The starting design was a 65-residue helical minibinder, modelled with its first helix lying against a mostly helical patch of the target, an Immunity protein 30 domain-containing protein.

Target sequence: MDYSLNSIEQCLQIMDKMKLMCNEDDDIEIFDEALYKVRTEADMSAIERLCNILDDKTEGPCSAMEDILNTIFYISEKYKQLEQGIYIFLSNSYKMIKYAVDWYEMFHRMVLWTPNLYEYYISAIKRLDKQNLEILLHTLHNIKKEDIEKDNGKNFFEEKVDFIIKSIK

Starting binder: KDFDLDIAVHDFRMYLNMLSPEEARLSAEALIERMLNKHKSRMDEDDRKEAAAALREAYDEWRRQ

Folding the sequences together gives this model.
Amino acid sequence: MDYSLNSIEQCLQIMDKMKLMCNEDDDIEIFDEALYKVRTEADMSAIERLCNILDDKTEGPCSAMEDILNTIFYISEKYKQLEQGIYIFLSNSYKMIKYAVDWYEMFHRMVLWTPNLYEYYISAIKRLDKQNLEILLHTLHNIKKEDIEKDNGKNFFEEKVDFIIKSIK
Amino acid sequence: KDFDLDIAVHDFRMYLNMLSPEEARLSAEALIERMLNKHKSRMDEDDRKEAAAALREAYDEWRRQ
């Protein structure tokens, strides 16, 4: 397979082609190299493209998809546009629940673990249209429910979800 | 394949926020070494020394929160 990683567009295209890690020419090392170049050189326009690459059906290591999520936060922070980066991600909620519901949920867990992100997250949520807001609220409810069922009384996310819900009203 | 220190520091901060209970028992040195190993193919010896110092600073900052 011949490929080139000379531009951000080429990197995003090869990542999208290889994301499932189940085809003969799929190569995790090439994927990781492409993602590293995106992390280093891409601007905020890459965030929507990264949303399209997340996929629950990947047979590759979970770290590859986690690195995509980390890249979204990294690019947003590098350009000092955390609210806008989170808003772009959340504005794609309606698509991701079709093919990447688990990674969509992981994004929210990453924010909830990172209190420094709360003000940007809350501000981005307040800008969402009705459809994406409803998807987000359903996801936060599910996180709270799963947290109660799994953590043997720890409830790591219950209080955090409640705070976010109160803050966006 | 140049090493980007800012990426390693960002990855480490995210990693610290998501530690499992088992990982939370690890020393600072062990956590730093795990992150250095994630990026080791991109680092020469000088990069690794610089990264170790930056990751230590990020760890100390995280502990103060």

Along helix 1, binder residues D6, I7 and H10 gathered around target Y74, and binder D11 formed a salt bridge with target R39. Farther along, binder M14 and M18 covered a stretch running from target F73 to M110 and W113. Binder D4, in the preceding loop, sat against target Y36, while K38 and R42 on binder helix 3 paired with target D67 and E33, respectively. All structures and effects here were computed, and none was measured in an experiment. Each step put one mutation into the best design so far, which I'll call the template.

If I had to sum up the predicted effect of I7V in a word, it'd be worse. Binder I7 had rested against target Y36, R39 and Y74. Valine, with the same branching but one carbon fewer, still touched R39 and Y74 but no longer reached Y36. That lost reach probably explained the drop, and isoleucine stayed.

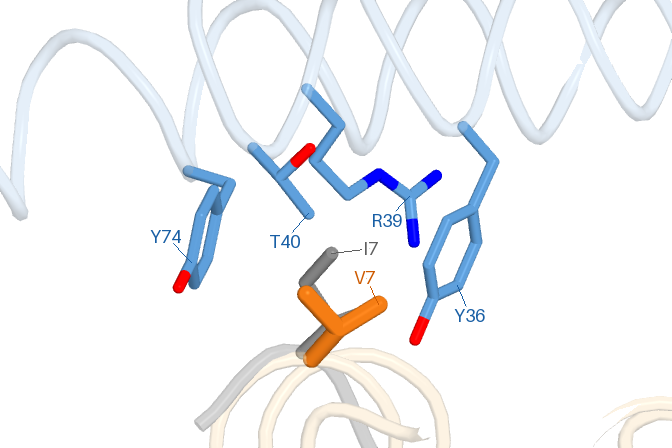
Binder mutation I7V, with the old side chain in gray, the new one in orange, and target Y36, R39, T40 and Y74 in blue. Throughout, dashed lines are the polar contacts of just the one model drawn; the discussion ignores those that don't recur across predictions.

The next step was H10K, which sharply lowered predicted affinity relative to the template. The histidine ring had lain against target F73 and Y74, whereas the lysine variant could not be placed reliably, so its contacts were unknown. My inference was that a flexible, charged chain made a poor substitute for a compact ring on this aromatic surface.

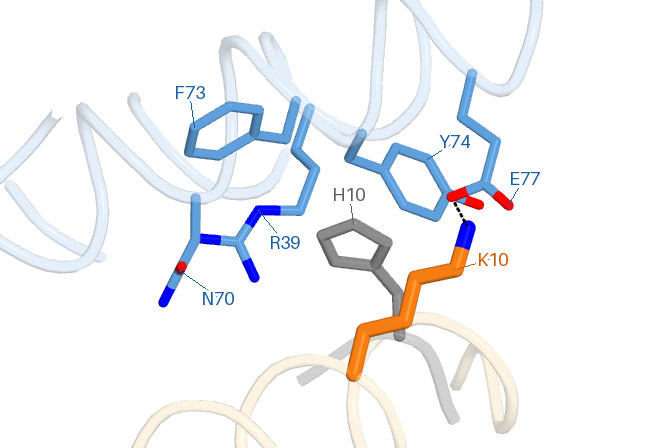
Binder mutation H10K, shown with target R39, N70, F73, Y74 and E77.

Applied to the template, N17F was predicted to disfavor binding. Binder N17, on helix 1, had only grazed target W113 and T114. A phenylalanine near a tryptophan can in principle add aromatic packing, but no trustworthy pose emerged to show any, and the contacts left the loss unexplained.

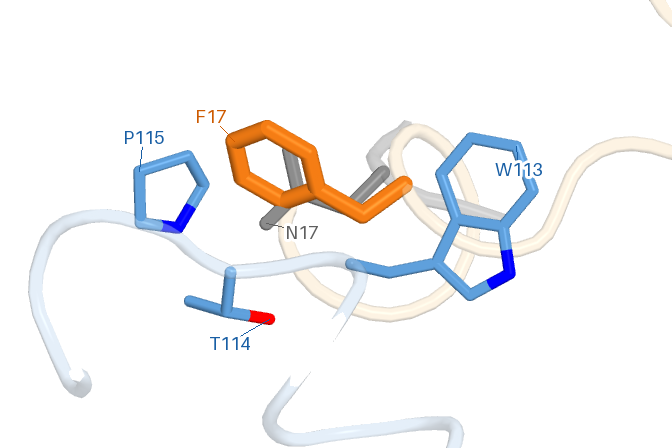
Binder mutation N17F beside target W113, T114 and P115.

When H10Y was introduced, modelled binding weakened. Tyrosine offered another ring where histidine had met target F73 and Y74, but its placement was uncertain. Since it cost less than lysine had, a ring may have counted for something here, with histidine's smaller size or its hydrogen-bonding nitrogens making the better match.

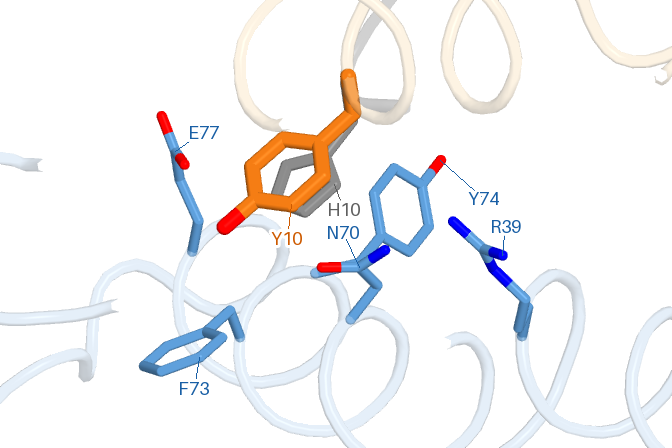
Binder mutation H10Y among target R39, N70, F73, Y74 and E77.

Following R42P, predicted binding was greatly reduced. Binder R42 had formed a salt bridge with target E33 and leaned on target Y36, and the variant gave no dependable pose. Proline lacks the backbone NH that a helix uses for hydrogen bonding, so it may have distorted helix 3 in addition to removing the arginine side chain.

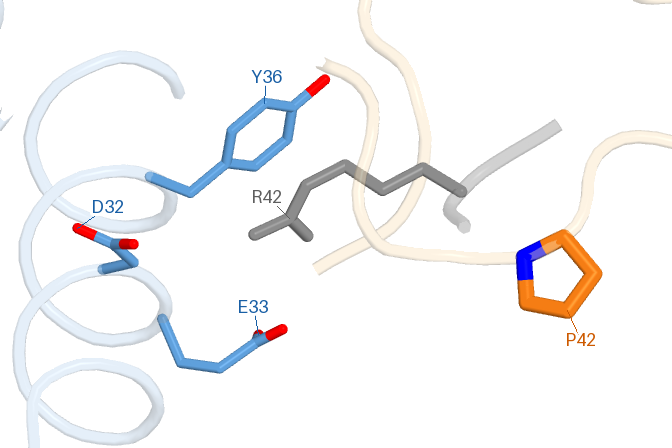
The R42P variant laid onto the earlier design's pose, with target D32, E33 and Y36.

In this model, D4N appeared to leave the binder better at binding the target. The loop residue behaved alike before and after, resting on target Y36 and making a backbone hydrogen bond to it, so the contacts did not explain the gain. Asparagine keeps roughly the shape of aspartate without its charge, which might have suited a target rich in acidic residues. The D4N design became the template.

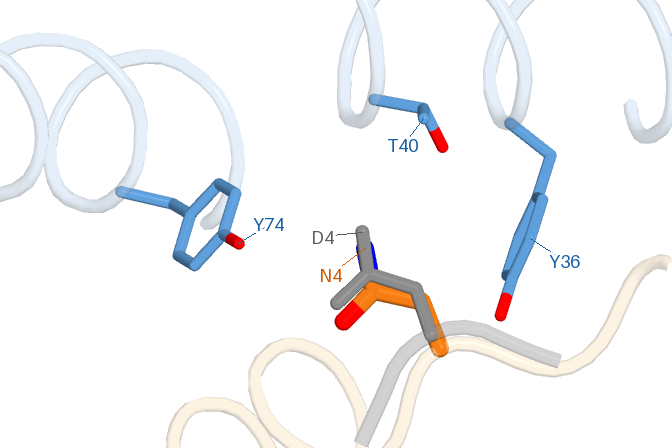
Binder mutation D4N, shown with target Y36, T40 and Y74.

In a word, the prediction for R42H was better. Histidine stayed against target Y36 but gave up the arginine's salt bridge to target E33, so that ion pair was evidently dispensable. Exposed salt bridges often contribute little, and a compact ring may have been a better neighbor for the tyrosine. This also suggested that proline's trouble had come from the backbone or from lost packing, more than from the missing charge. R42H joined D4N in the template.

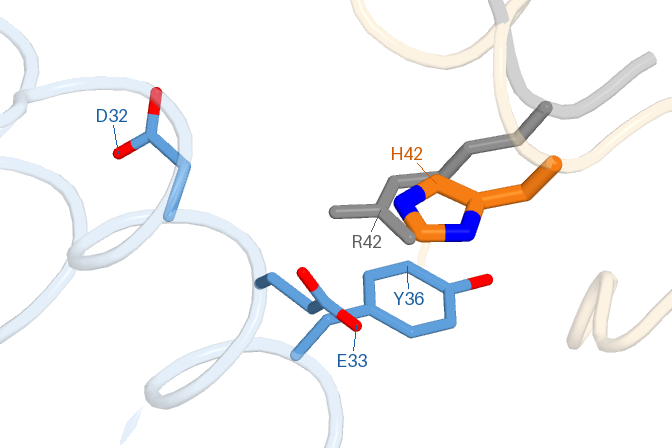
Binder mutation R42H next to target D32, E33 and Y36.

Then came D11L, which left computed affinity far below that of the updated template. Binder D11 had been paired with target R39 while sitting close to the like charge of target D67. Leucine removed the possible repulsion along with the means to form the salt bridge, and the variant had no convincing placement. I took this to mean that the pairing was probably worth much more than the repulsion cost.

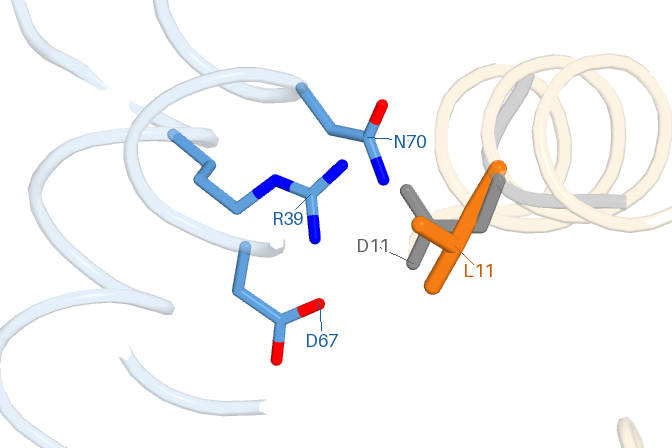
The D11L variant laid onto the earlier design's pose, with target R39, D67 and N70.

Made in the same template, M14L disfavored binding in the calculation. Binder M14 had stretched across target N70, F73 and M110, while leucine touched only N70. Both side chains are hydrophobic, but leucine is shorter and branched, and it apparently could not follow methionine's path to the nonpolar part of the site.

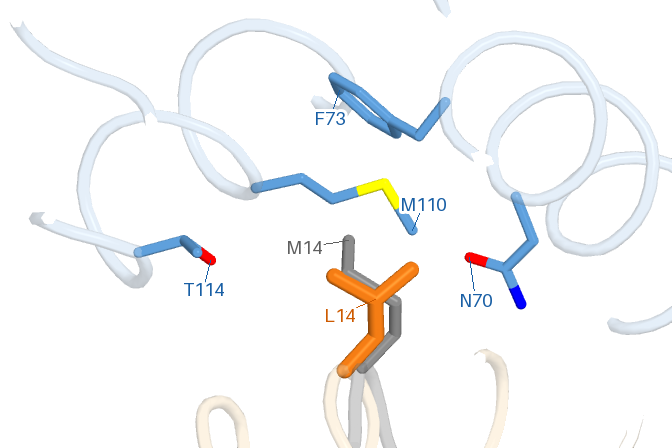
Binder mutation M14L facing target N70, F73, M110 and T114.

With M18L introduced, predicted binding was much weaker. Leucine lay against target M110 and W113 just as methionine had, so the contacts alone could not account for so large a loss. A branched side chain may have fitted that surface less comfortably than a long, flexible one.

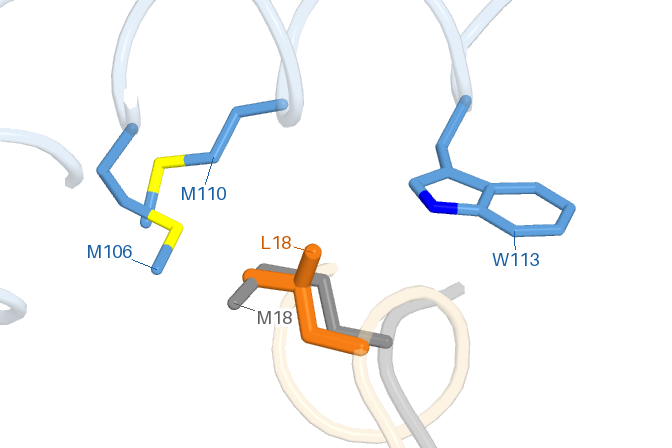
Binder mutation M18L, shown with target M106, M110 and W113.

After D6L, computed binding to the target was reduced. Binder D6, early in helix 1, had touched target Y74, and leucine did the same without finding another partner. The cause was not evident from the contacts, although a greasier side chain next to this tyrosine plainly brought no predicted benefit. Aspartate was retained.

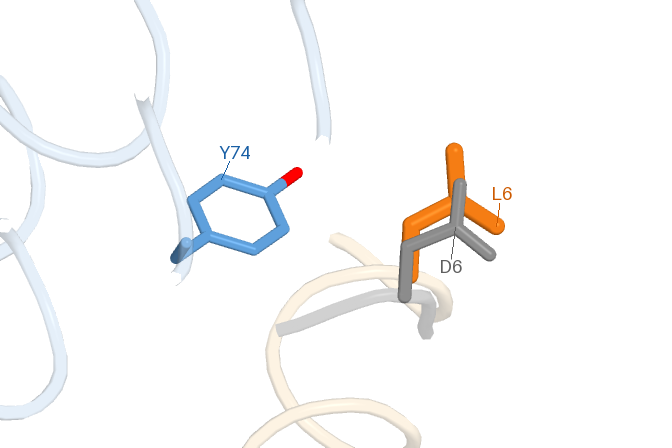
Binder mutation D6L beside target Y74.

In the model, M14K appeared to make the binder far worse at binding. No reliable pose was available to compare with methionine's packing on target N70, F73 and M110. Lysine is also long and unbranched, but it ends in a charge, and pulling that charge out of water beside F73 and M110 would likely have been expensive.

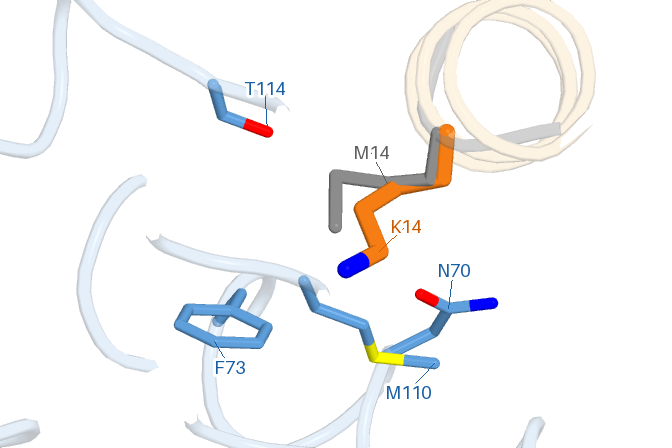
The M14K variant laid onto the earlier design's pose, with target N70, F73, M110 and T114.

My short summary of the prediction for D11E would be much worse. Glutamate kept the salt bridge to target R39 and added packing against target R39 and Y74, but the binder shifted. At one end, binder M18 gained contact with target F73 and a backbone hydrogen bond to target W113, which binder S20 now touched too. At the other, binder N4 lost its backbone hydrogen bond to target Y36, binder D6 left target Y74, and binder I7 came off target R39.

The extra methylene seemed to preserve the ion pair at the price of the original seating. Taken with D11L, this suggested that position 11 needed both the negative charge and the short reach of aspartate.

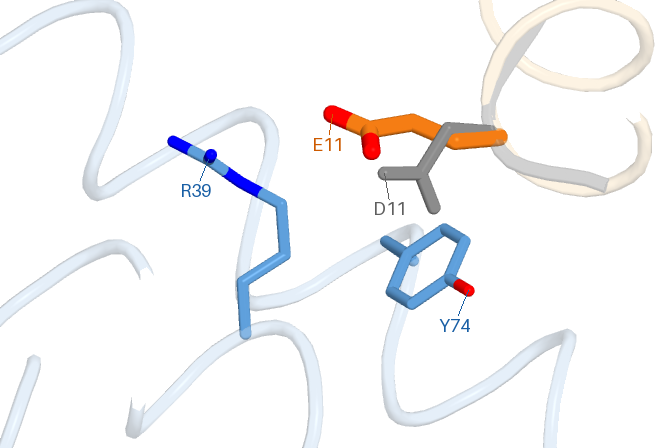
Binder mutation D11E with target R39 and Y74, the old binder laid onto the new pose.

Next was N4F, and expected affinity fell steeply against the template. Binder N4 had held a backbone hydrogen bond to target Y36, and the phenylalanine variant could not be positioned with confidence. A backbone bond needs no particular side chain, but it does depend on the loop's shape, which small polar residues such as aspartate and asparagine may have supported better than a bulky ring.

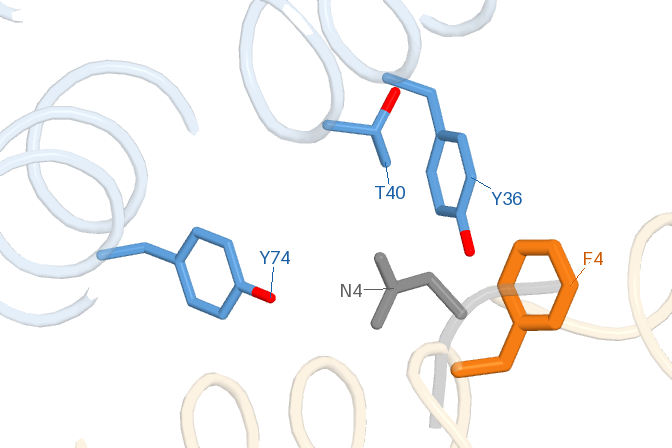
Binder mutation N4F near target Y36, T40 and Y74.

Applied to the template, M14H worked against modelled binding. Histidine gained a hydrogen bond to target N70 and kept packing on target N70 and M110, but lost methionine's contact with target F73. Leucine had lost that contact too, which pointed to reaching F73 as an important job of this position, one the new hydrogen bond apparently could not make up for.

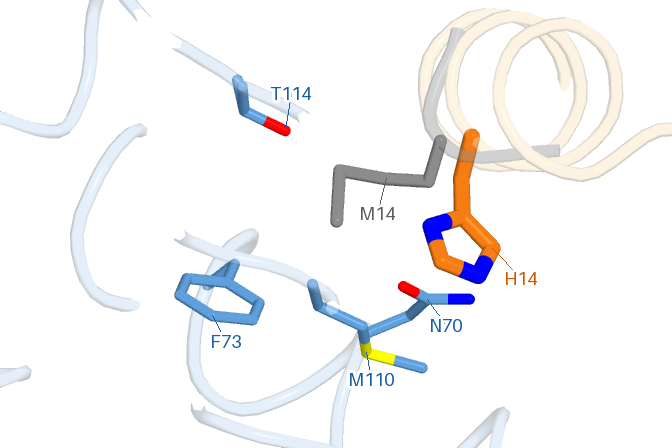
Binder mutation M14H, shown with target N70, F73, M110 and T114.

When M18R went into the template, predicted binding improved. Methionine had rested on target M110 and W113, whereas arginine kept W113, let go of M110 and formed a salt bridge with target E66. Nearby, binder N17 settled against target W113, and binder M14 lost its contact with target M110. Arginine's long, flexible chain probably supplied a fit that leucine had lacked, while its charged tip found an acidic partner. The mutation was kept.

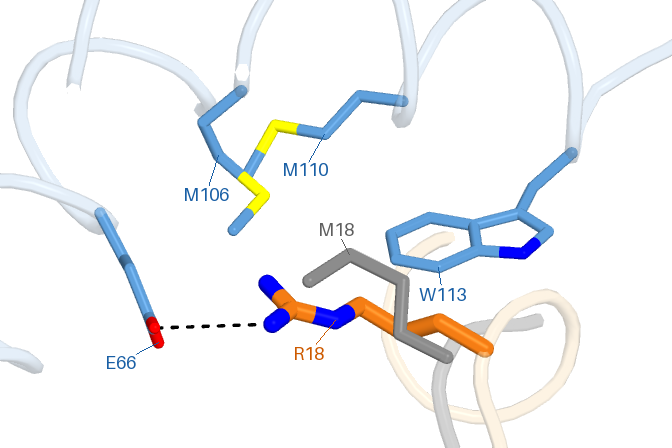
Binder mutation M18R with target E66, M106, M110 and W113.

The best design overall therefore carried D4N, R42H and M18R. It was predicted to bind far better than the starting design, and its interface was modelled with confidence. In that model, binder H10 also hydrogen-bonded to target E77, and binder K38 still paired with target D67. Some like charges remained close together: binder D2 and target E33, binder D11 and target D67, and binder K38 and target R39.

Final binder: KDFNLDIAVHDFRMYLNRLSPEEARLSAEALIERMLNKHKSHMDEDDRKEAAAALREAYDEWRRQ

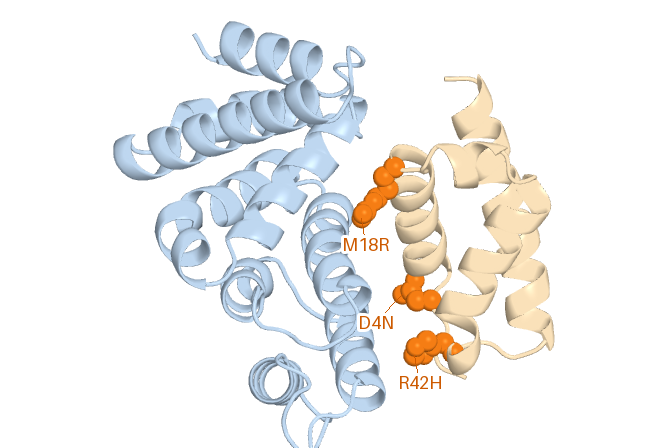
The whole final complex, with the target in pale blue, the binder in pale orange, and the side chains changed by D4N, M18R and R42H as orange spheres.

For this target, the predictions favored an interface carried by binder helix 1, with closely fitted side chains. They preferred isoleucine at 7 to span target Y36, R39 and Y74, histidine at 10 against target F73 and Y74, a short acid at 11 for target R39, and a flexible, uncharged methionine at 14 to reach target F73. At binder position 18, arginine did best, lying on target W113 and pairing with target E66. Around target Y36, they favored a small, neutral, polar residue at binder position 4 and a histidine ring at 42.

They argued against swapping polar binder residues for hydrophobic ones at 4, 6, 11 or 17, and against lysine at 10 or 14 and proline at 42. Even conservative swaps such as I7V, D11E, M14L and M18L lowered predicted binding, so side-chain length and shape appeared to matter here as much as chemical class.